Interviewer: The target is a conjectural transcriptional regulator from Pyrobaculum aerophilum, possibly just one domain of it: MISDVLDRLLRAYRHMLIEKAVSMGLTELQLSALLAAAEGVNTVVKLADRLMVAQPTATDTLLALEKKGFITRHRVGKTTVIKLTEKGVKPSRR

The starting nanobody, numbered sequentially along the chain, is: QVQLVESGGGLVQAGGSLRLSCAASGYGFSNYHMGWFRQAPGKEREGVAAMARFGGITLYADSVKGRFTISRDKGKNTVYLQMDSLKPEDTATYYCAALKIYGGRVTIVQWGQGTQVTVSS

Predicted structure:
Amino acid sequence: MISDVLDRLLRAYRHMLIEKAVSMGLTELQLSALLAAAEGVNTVVKLADRLMVAQPTATDTLLALEKKGFITRHRVGKTTVIKLTEKGVKPSRR
Amino acid sequence: QVQLVESGGGLVQAGGSLRLSCAASGYGFSNYHMGWFRQAPGKEREGVAAMARFGGITLYADSVKGRFTISRDKGKNTVYLQMDSLKPEDTATYYCAALKIYGGRVTIVQWGQGTQVTVSS
Repeated sequence: MISDVLDRLLRAYRHMLIEKAVSMGLTELQLSALLAAAEGVNTVVKLADRLMVAQPTATDTLLALEKKGFITRHRVGKTTVIKLTEKGVKPSRR
Repeated sequence: QVQLVESGGGLVQAGGSLRLSCAASGYGFSNYHMGWFRQAPGKEREGVAAMARFGGITLYADSVKGRFTISRDKGKNTVYLQMDSLKPEDTATYYCAALKIYGGRVTIVQWGQGTQVTVSS
């Protein structure tokens, strides 16, 4: 069945992501947000939708990433747009 | 949007080998996890092998483990399926697929059009 291989891939990939997040001092959610941002998901609304979390949770996640130096946040009109710093780009490439 | 084209299928005797290629065009090949799937006539499509975008993770259906190897050449935007020790039961149309993983789920974002593999006894 299609789902068996996909379910096993999901579990193995998440396990690897958790290990990577711990090594970077991040939660799994924070690392997932960073990777989504590297793929161009650059607003709170898009991020919340992609990560399947409430917008306040996405905002808190981004604040944590900014405090740790992985991203910067920029206001464009009423929208906050995020960009990766050099520190944020390194882990998203590995 | 990624586009996928499979090649390398054909007719081969049992015990033989084939190497399938899946050429990707479009943006962001490195952002996708990749999979190989197959469908025999009258049967549901099934997963054969999958590979994460990074971290060296590969998975295989039990029926092909030890005989098939998935690999990727990021420089050529291509994923491969090396198929050894082929059996008549491996006869199917083989498809590659691009995958994304977010929010605890896997999404198939694109299928290739398929390549036929026929293994004669």

Designer: All structures and outcomes here are computed rather than measured, with each effect drawn from comparing predicted interfaces.

Interviewer: Is binding impaired by A50K with R105L?

Designer: Yes, it is predicted to be severely impaired. In the baseline, our starting design, Ala50 in CDR2 rests against the target's Leu9, and Arg105 in CDR3 against its Met52. The variant finds no reliable pose. A long, charged lysine may fit badly beside Leu9, but either change could be responsible.

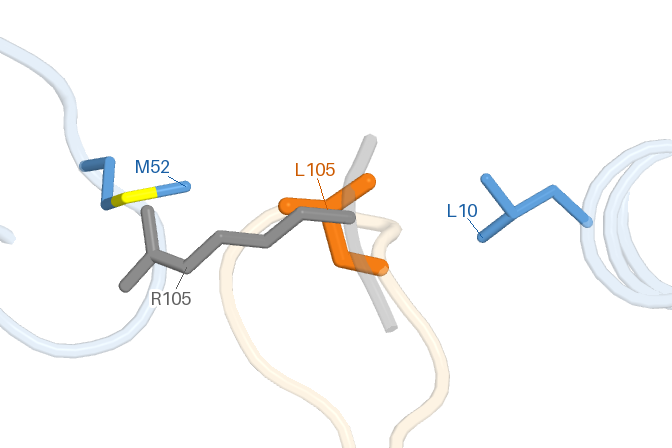
R105L near the target's Leu10 and Met52, with the old side chain gray, the new one orange and target residues blue. Throughout, dashed lines are the polar contacts of just the one model drawn; the text goes by what most predictions agree on, which may be fewer bonds.

Interviewer: Is I57Y an improvement or a regression?

Designer: A large predicted regression. Ile57 in CDR2 lies against the target's Ala12, Tyr13 and Met16, whereas the tyrosine variant cannot be placed confidently. That patch probably suits a compact hydrophobic side chain better than a long ring.

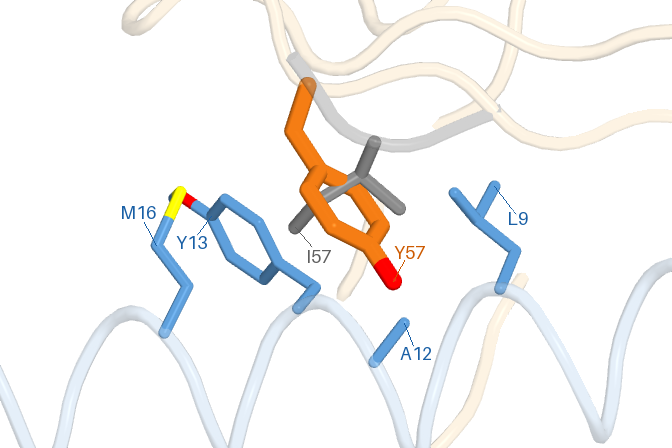
I57Y with the target's Leu9, Ala12, Tyr13 and Met16.

Interviewer: Tighter or looser binding after F54S and Y102F?

Designer: Looser, as modelled. Phe54 in CDR2 covers the target's Tyr13, Met16, Leu17, Leu35 and Arg94, while serine only grazes Arg94. In CDR3, Tyr102 hydrogen-bonds to the target's Arg50, but phenylalanine, lacking the hydroxyl, makes no lasting contact. The binder's Lys100 also loses its salt bridge to the target's Glu39. Both changes plausibly cost something.

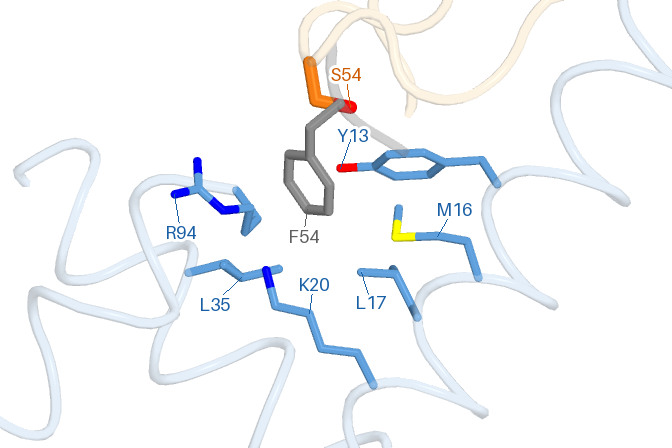
F54S with the target's Tyr13, Met16, Leu17, Leu35 and Arg94.

Interviewer: Does I57F with L59Q reduce affinity?

Designer: Yes, predicted affinity drops. Of isoleucine's target partners, Phe57 keeps only Met16. Gln59, also in CDR2, retains leucine's contacts with the target's Arg8 and Leu9 and adds a hydrogen bond to Arg8. I suspect the ring at 57, given the tyrosine result, though this pair doesn't isolate it.

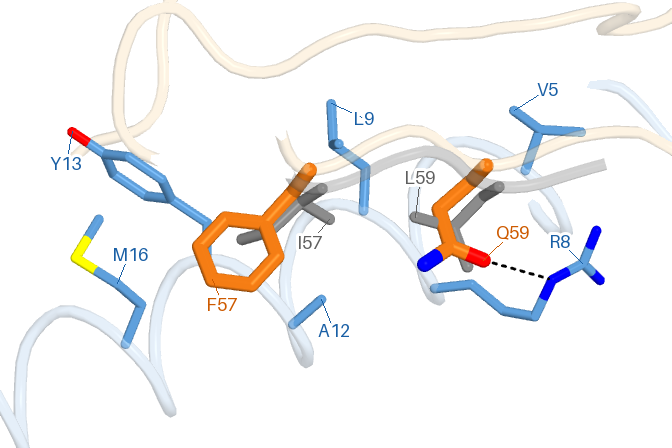
I57F and L59Q with the target's Arg8, Leu9, Ala12, Tyr13 and Met16.

Interviewer: What verdict would you give G104S?

Designer: Neutral; predicted binding is flat. Gly104 in CDR3 only brushes the target's Leu10, and serine brushes Leu10 and Arg14. It seems too short to add much.

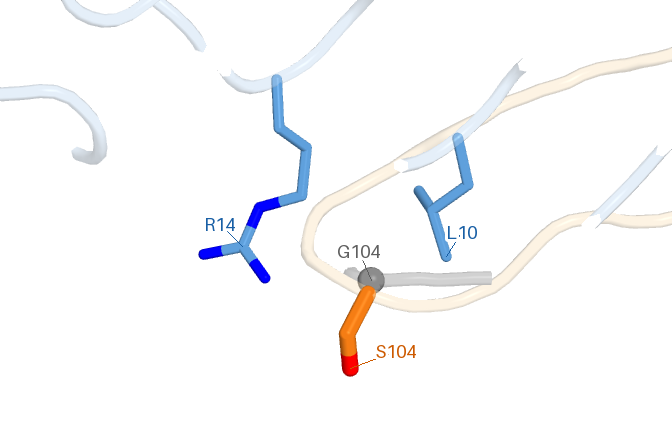
G104S with the target's Leu10 and Arg14.

Interviewer: Is G103P predicted to bind more strongly?

Designer: No, it appears comparable. Proline turns this CDR3 glycine's faint contact with the target's Leu51 and Met52 into real packing. However, the binder's Ala50 loses the target's Leu9, and its Ile101 loses Leu10, so gains and losses may cancel.

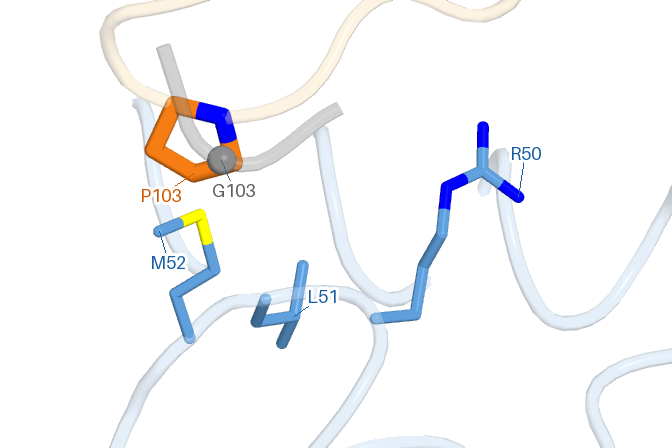
G103P with the target's Arg50, Leu51 and Met52.

Interviewer: Is binding impaired by I57Q?

Designer: Yes, badly, according to the prediction. Isoleucine's packing against the target's Ala12, Tyr13 and Met16 gives way to a complex with no dependable pose. A polar amide is presumably a poor match for this greasy surface, so avoiding a ring isn't enough.

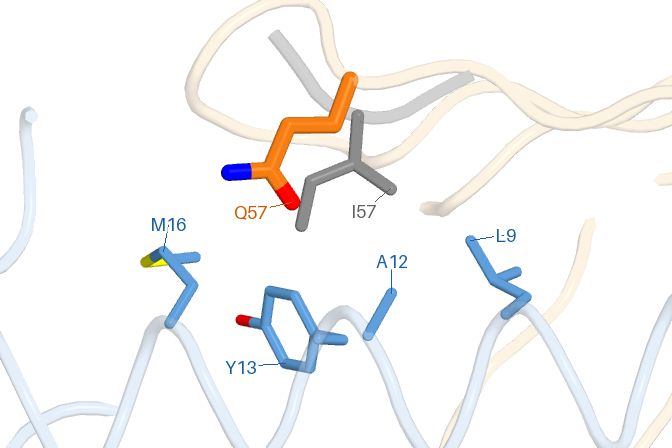
I57Q laid onto the earlier design's pose, with the target's Leu9, Ala12, Tyr13 and Met16.

Interviewer: Is V106I an improvement or a regression over the baseline?

Designer: Neither; it is expected to perform on par. Val106 in CDR3 touches the target's Leu6 and Leu10, and isoleucine also reaches Leu9. Meanwhile the binder's Ile101 loses Leu9, and its Arg53 loses a salt bridge to the target's Glu39. The extra carbon seems merely to redistribute contacts.

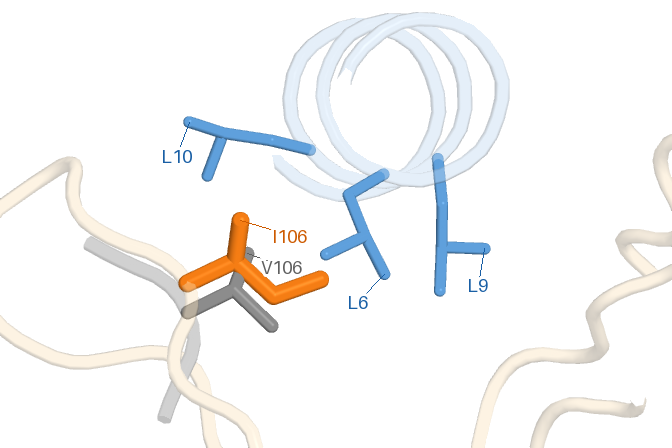
V106I with the target's Leu6, Leu9 and Leu10.

Interviewer: Tighter or looser after H33W and Y102K?

Designer: Far looser, by prediction. His33 in CDR1 normally meets the target's Tyr13, and Tyr102 its Arg50, but this design has no convincing pose. Tryptophan may crowd Tyr13, and lysine may repel Arg50. I can't separate the two.

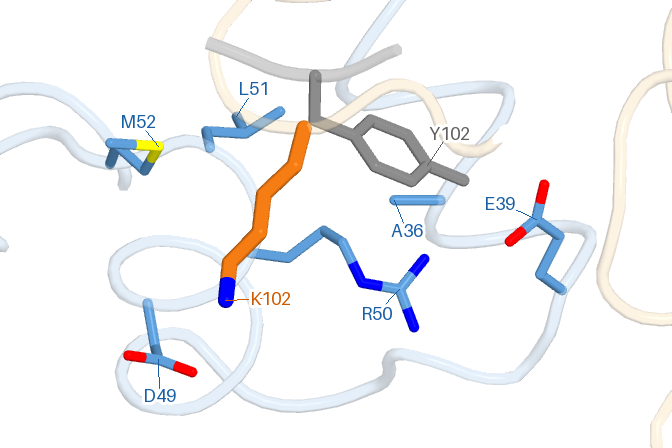
Y102K with the target's Glu39, Asp49, Arg50 and Met52.

Interviewer: Does I101F with G104K reduce affinity?

Designer: No, it raises predicted affinity, and this design becomes the baseline. Phe101 in CDR3 keeps isoleucine's contacts with the target's Leu9, Leu10 and Tyr13 and adds a hydrogen bond, involving backbone, to Arg50. The binder's Gly103 gains a backbone-to-backbone bond with Arg50 too. Lys104, where glycine hardly made contact, lies against the target's Arg14 despite their like charges. The loop may be better seated, though neither change can take the credit alone.

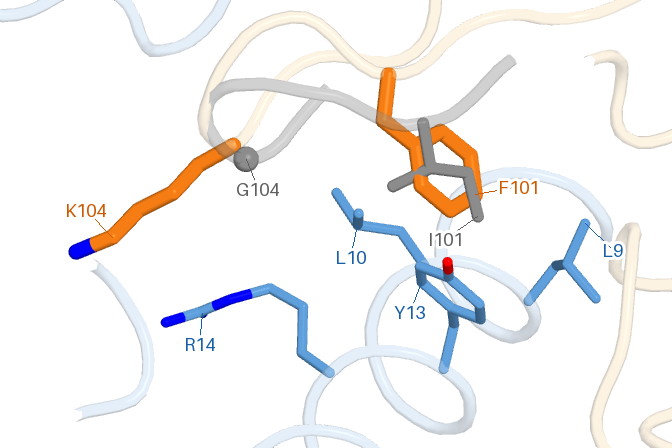
I101F and G104K with the target's Leu9, Leu10, Tyr13 and Arg14.

Interviewer: What verdict would you give F54I with Y102H?

Designer: Unfavourable; computed binding goes down. Ile54 keeps the target's Tyr13 and Met16 and picks up Arg94, but loses Leu17 and Leu35. Tyr102 now packs against the target's Arg50 and Met52 in the baseline, whereas histidine just skims Met52. The bonds from the binder's Phe101 and Gly103 to Arg50 disappear as well.

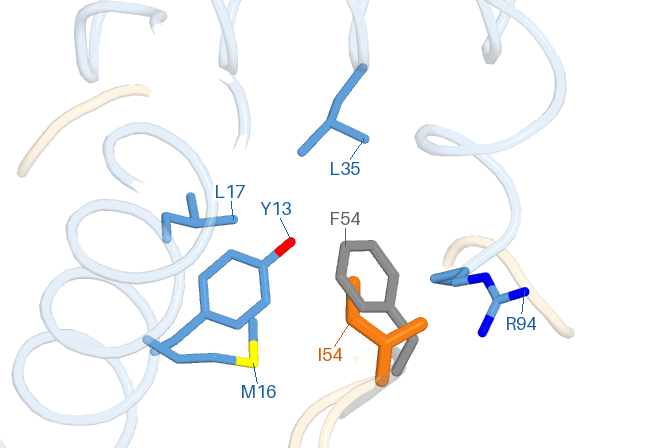
F54I with the target's Tyr13, Met16, Leu17, Leu35 and Arg94.

Interviewer: Is G103R predicted to bind more strongly?

Designer: No, it appears to bind more weakly. Arginine keeps glycine's backbone bond to the target's Arg50, forms a salt bridge with Glu28, hydrogen-bonds to Arg14 and packs against Leu29 and Leu51. It also brings positive charge close to Arg14, which might offset those gains, but the contacts don't really explain the drop.

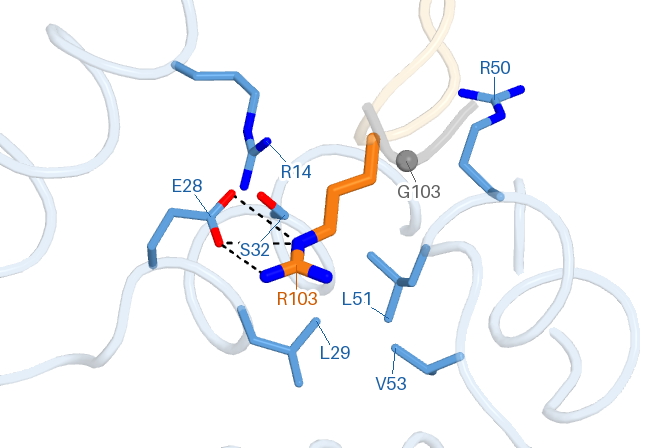
G103R with the target's Arg14, Glu28, Leu29, Arg50 and Leu51.

Interviewer: Is binding impaired by A52Y?

Designer: Yes, the predicted loss is large. Ala52 in CDR2 sits against the target's Tyr13, and with tyrosine there no trustworthy pose emerges. There is probably no room for a ring.

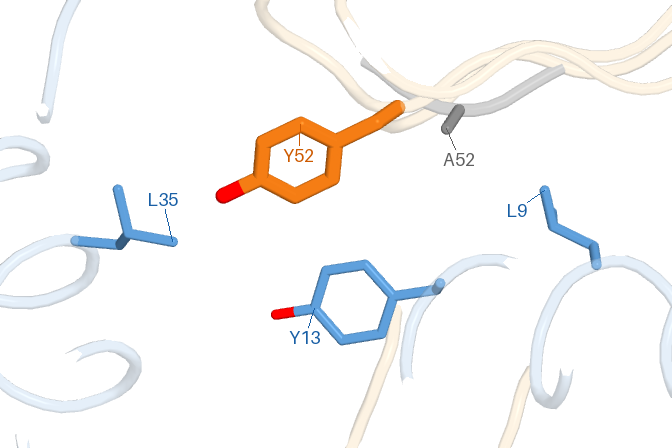
A52Y with the target's Leu9, Tyr13 and Leu35.

Interviewer: Is F54I alone an improvement or a regression?

Designer: A predicted improvement, and it becomes the new baseline. Isoleucine holds the target's Tyr13, Met16 and Leu35 and trades Leu17 for Arg94. A smaller, branched hydrophobe may simply fit better. This also points to Y102H as the liability in the earlier pair.

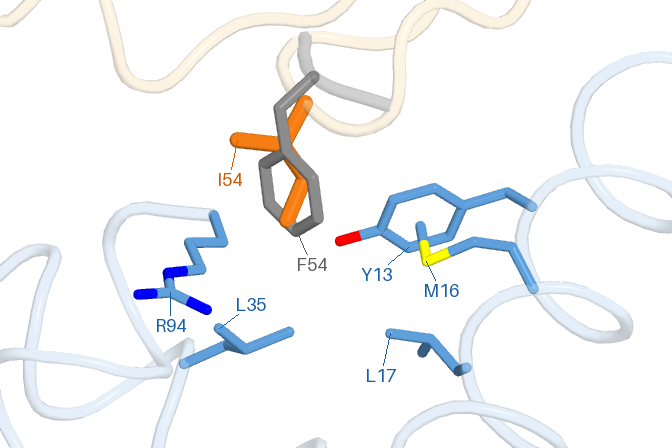
F54I alone with the target's Tyr13, Met16, Leu17, Leu35 and Arg94.

Interviewer: Tighter or looser after K100E and K104F?

Designer: Much looser in the model. Lys100 in CDR3 sits near the target's like-charged Arg50, and glutamate turns that into a salt bridge. Phe104 keeps lysine's packing against the target's Arg14 without the repulsion. Both look attractive locally, so the contacts leave this loss unexplained.

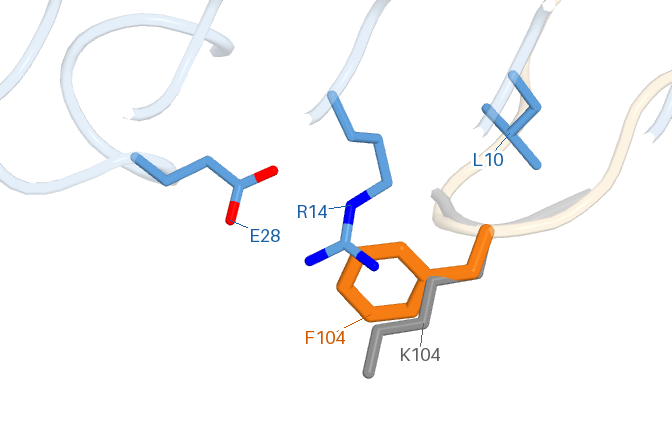
K104F with the target's Leu10, Arg14 and Glu28.

Interviewer: Does K100R with F101I reduce affinity?

Designer: Yes, it is expected to. Arg100 leaves a positive charge beside the target's Arg50. Ile101 still meets the target's Leu9, Leu10 and Tyr13, but the bonds to Arg50 from binder positions 101 and 103 vanish, and Tyr102 loses the target's Met52. That fits the idea that phenylalanine helps seat the loop, although arginine may contribute to the loss.

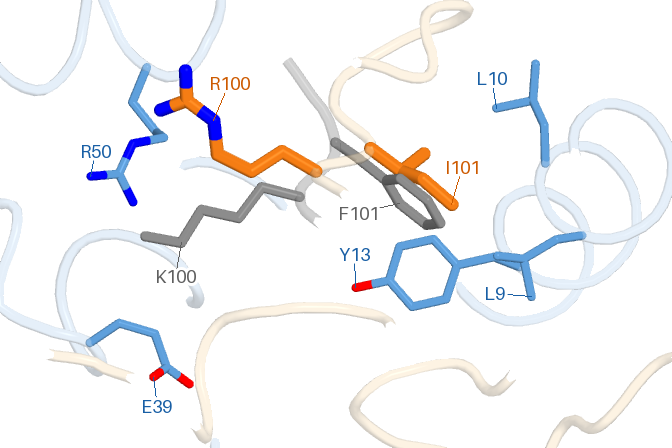
F101I and K100R with the target's Leu9, Leu10, Tyr13, Glu39 and Arg50.

Interviewer: What verdict would you give H33M?

Designer: Unfavourable; predicted binding falls. Methionine keeps histidine's contact with the target's Tyr13 and adds Leu9, while the binder's Phe101 gains Arg14 and Leu17. But the binder's Phe37, Ala50 and Ile57 lose the target's Leu6, Leu9 and Met16, respectively. The longer side chain may disturb its neighbours' fit.

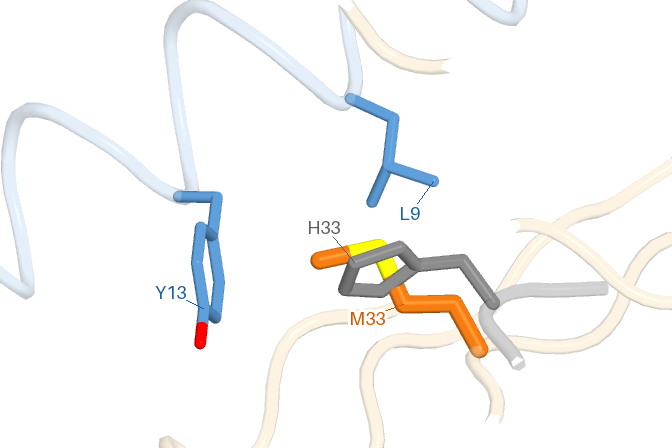
H33M with the target's Leu9 and Tyr13.

Interviewer: Which design is best overall?

Designer: The one carrying F54I, I101F and G104K. It is predicted to bind better than the start, with moderate confidence in its interface: QVQLVESGGGLVQAGGSLRLSCAASGYGFSNYHMGWFRQAPGKEREGVAAMARIGGITLYADSVKGRFTISRDKGKNTVYLQMDSLKPEDTATYYCAALKFYGKRVTIVQWGQGTQVTVSS

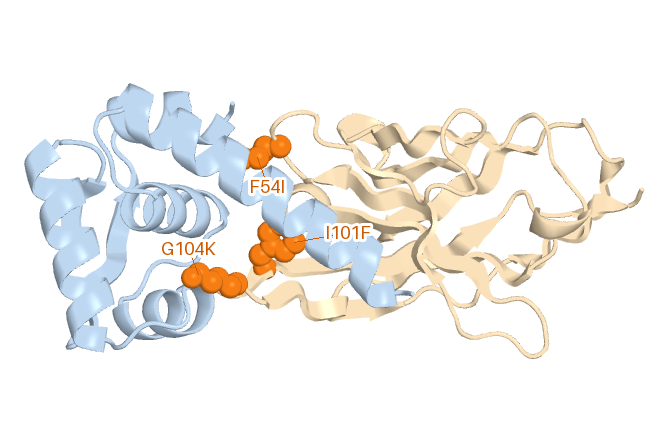
The whole final complex, with the target pale blue, the binder pale orange and the side chains that differ from the start as orange spheres.

Interviewer: What does this target want from a binder?

Designer: The predictions favour close hydrophobic packing along the target's helix from Ile2 to Met16. The binder's framework residues Phe37 and Trp111 meet its start, Leu99, Val106 and Ile108 cover Leu6, and His33, Ala52, Ile54, Ile57 and Phe101 surround Tyr13. Isoleucine is preferred at 54 and 57, histidine at 33, and alanine at 52 and probably 50.

In CDR3, they favour Phe101 together with Lys104, tyrosine at 102 and glycine at 103, an arrangement that bonds to the target's Arg50 through backbone. In CDR2, Arg53 supplies a salt bridge to the target's Glu39. Position 106 accepted isoleucine in the starting design.

They argue against rings or glutamine at 57, tyrosine at 52, arginine at 103 and histidine at 102. Nor is a new salt bridge enough, since designs that gain one to the target's Glu28 or Arg50 are still predicted to bind more weakly.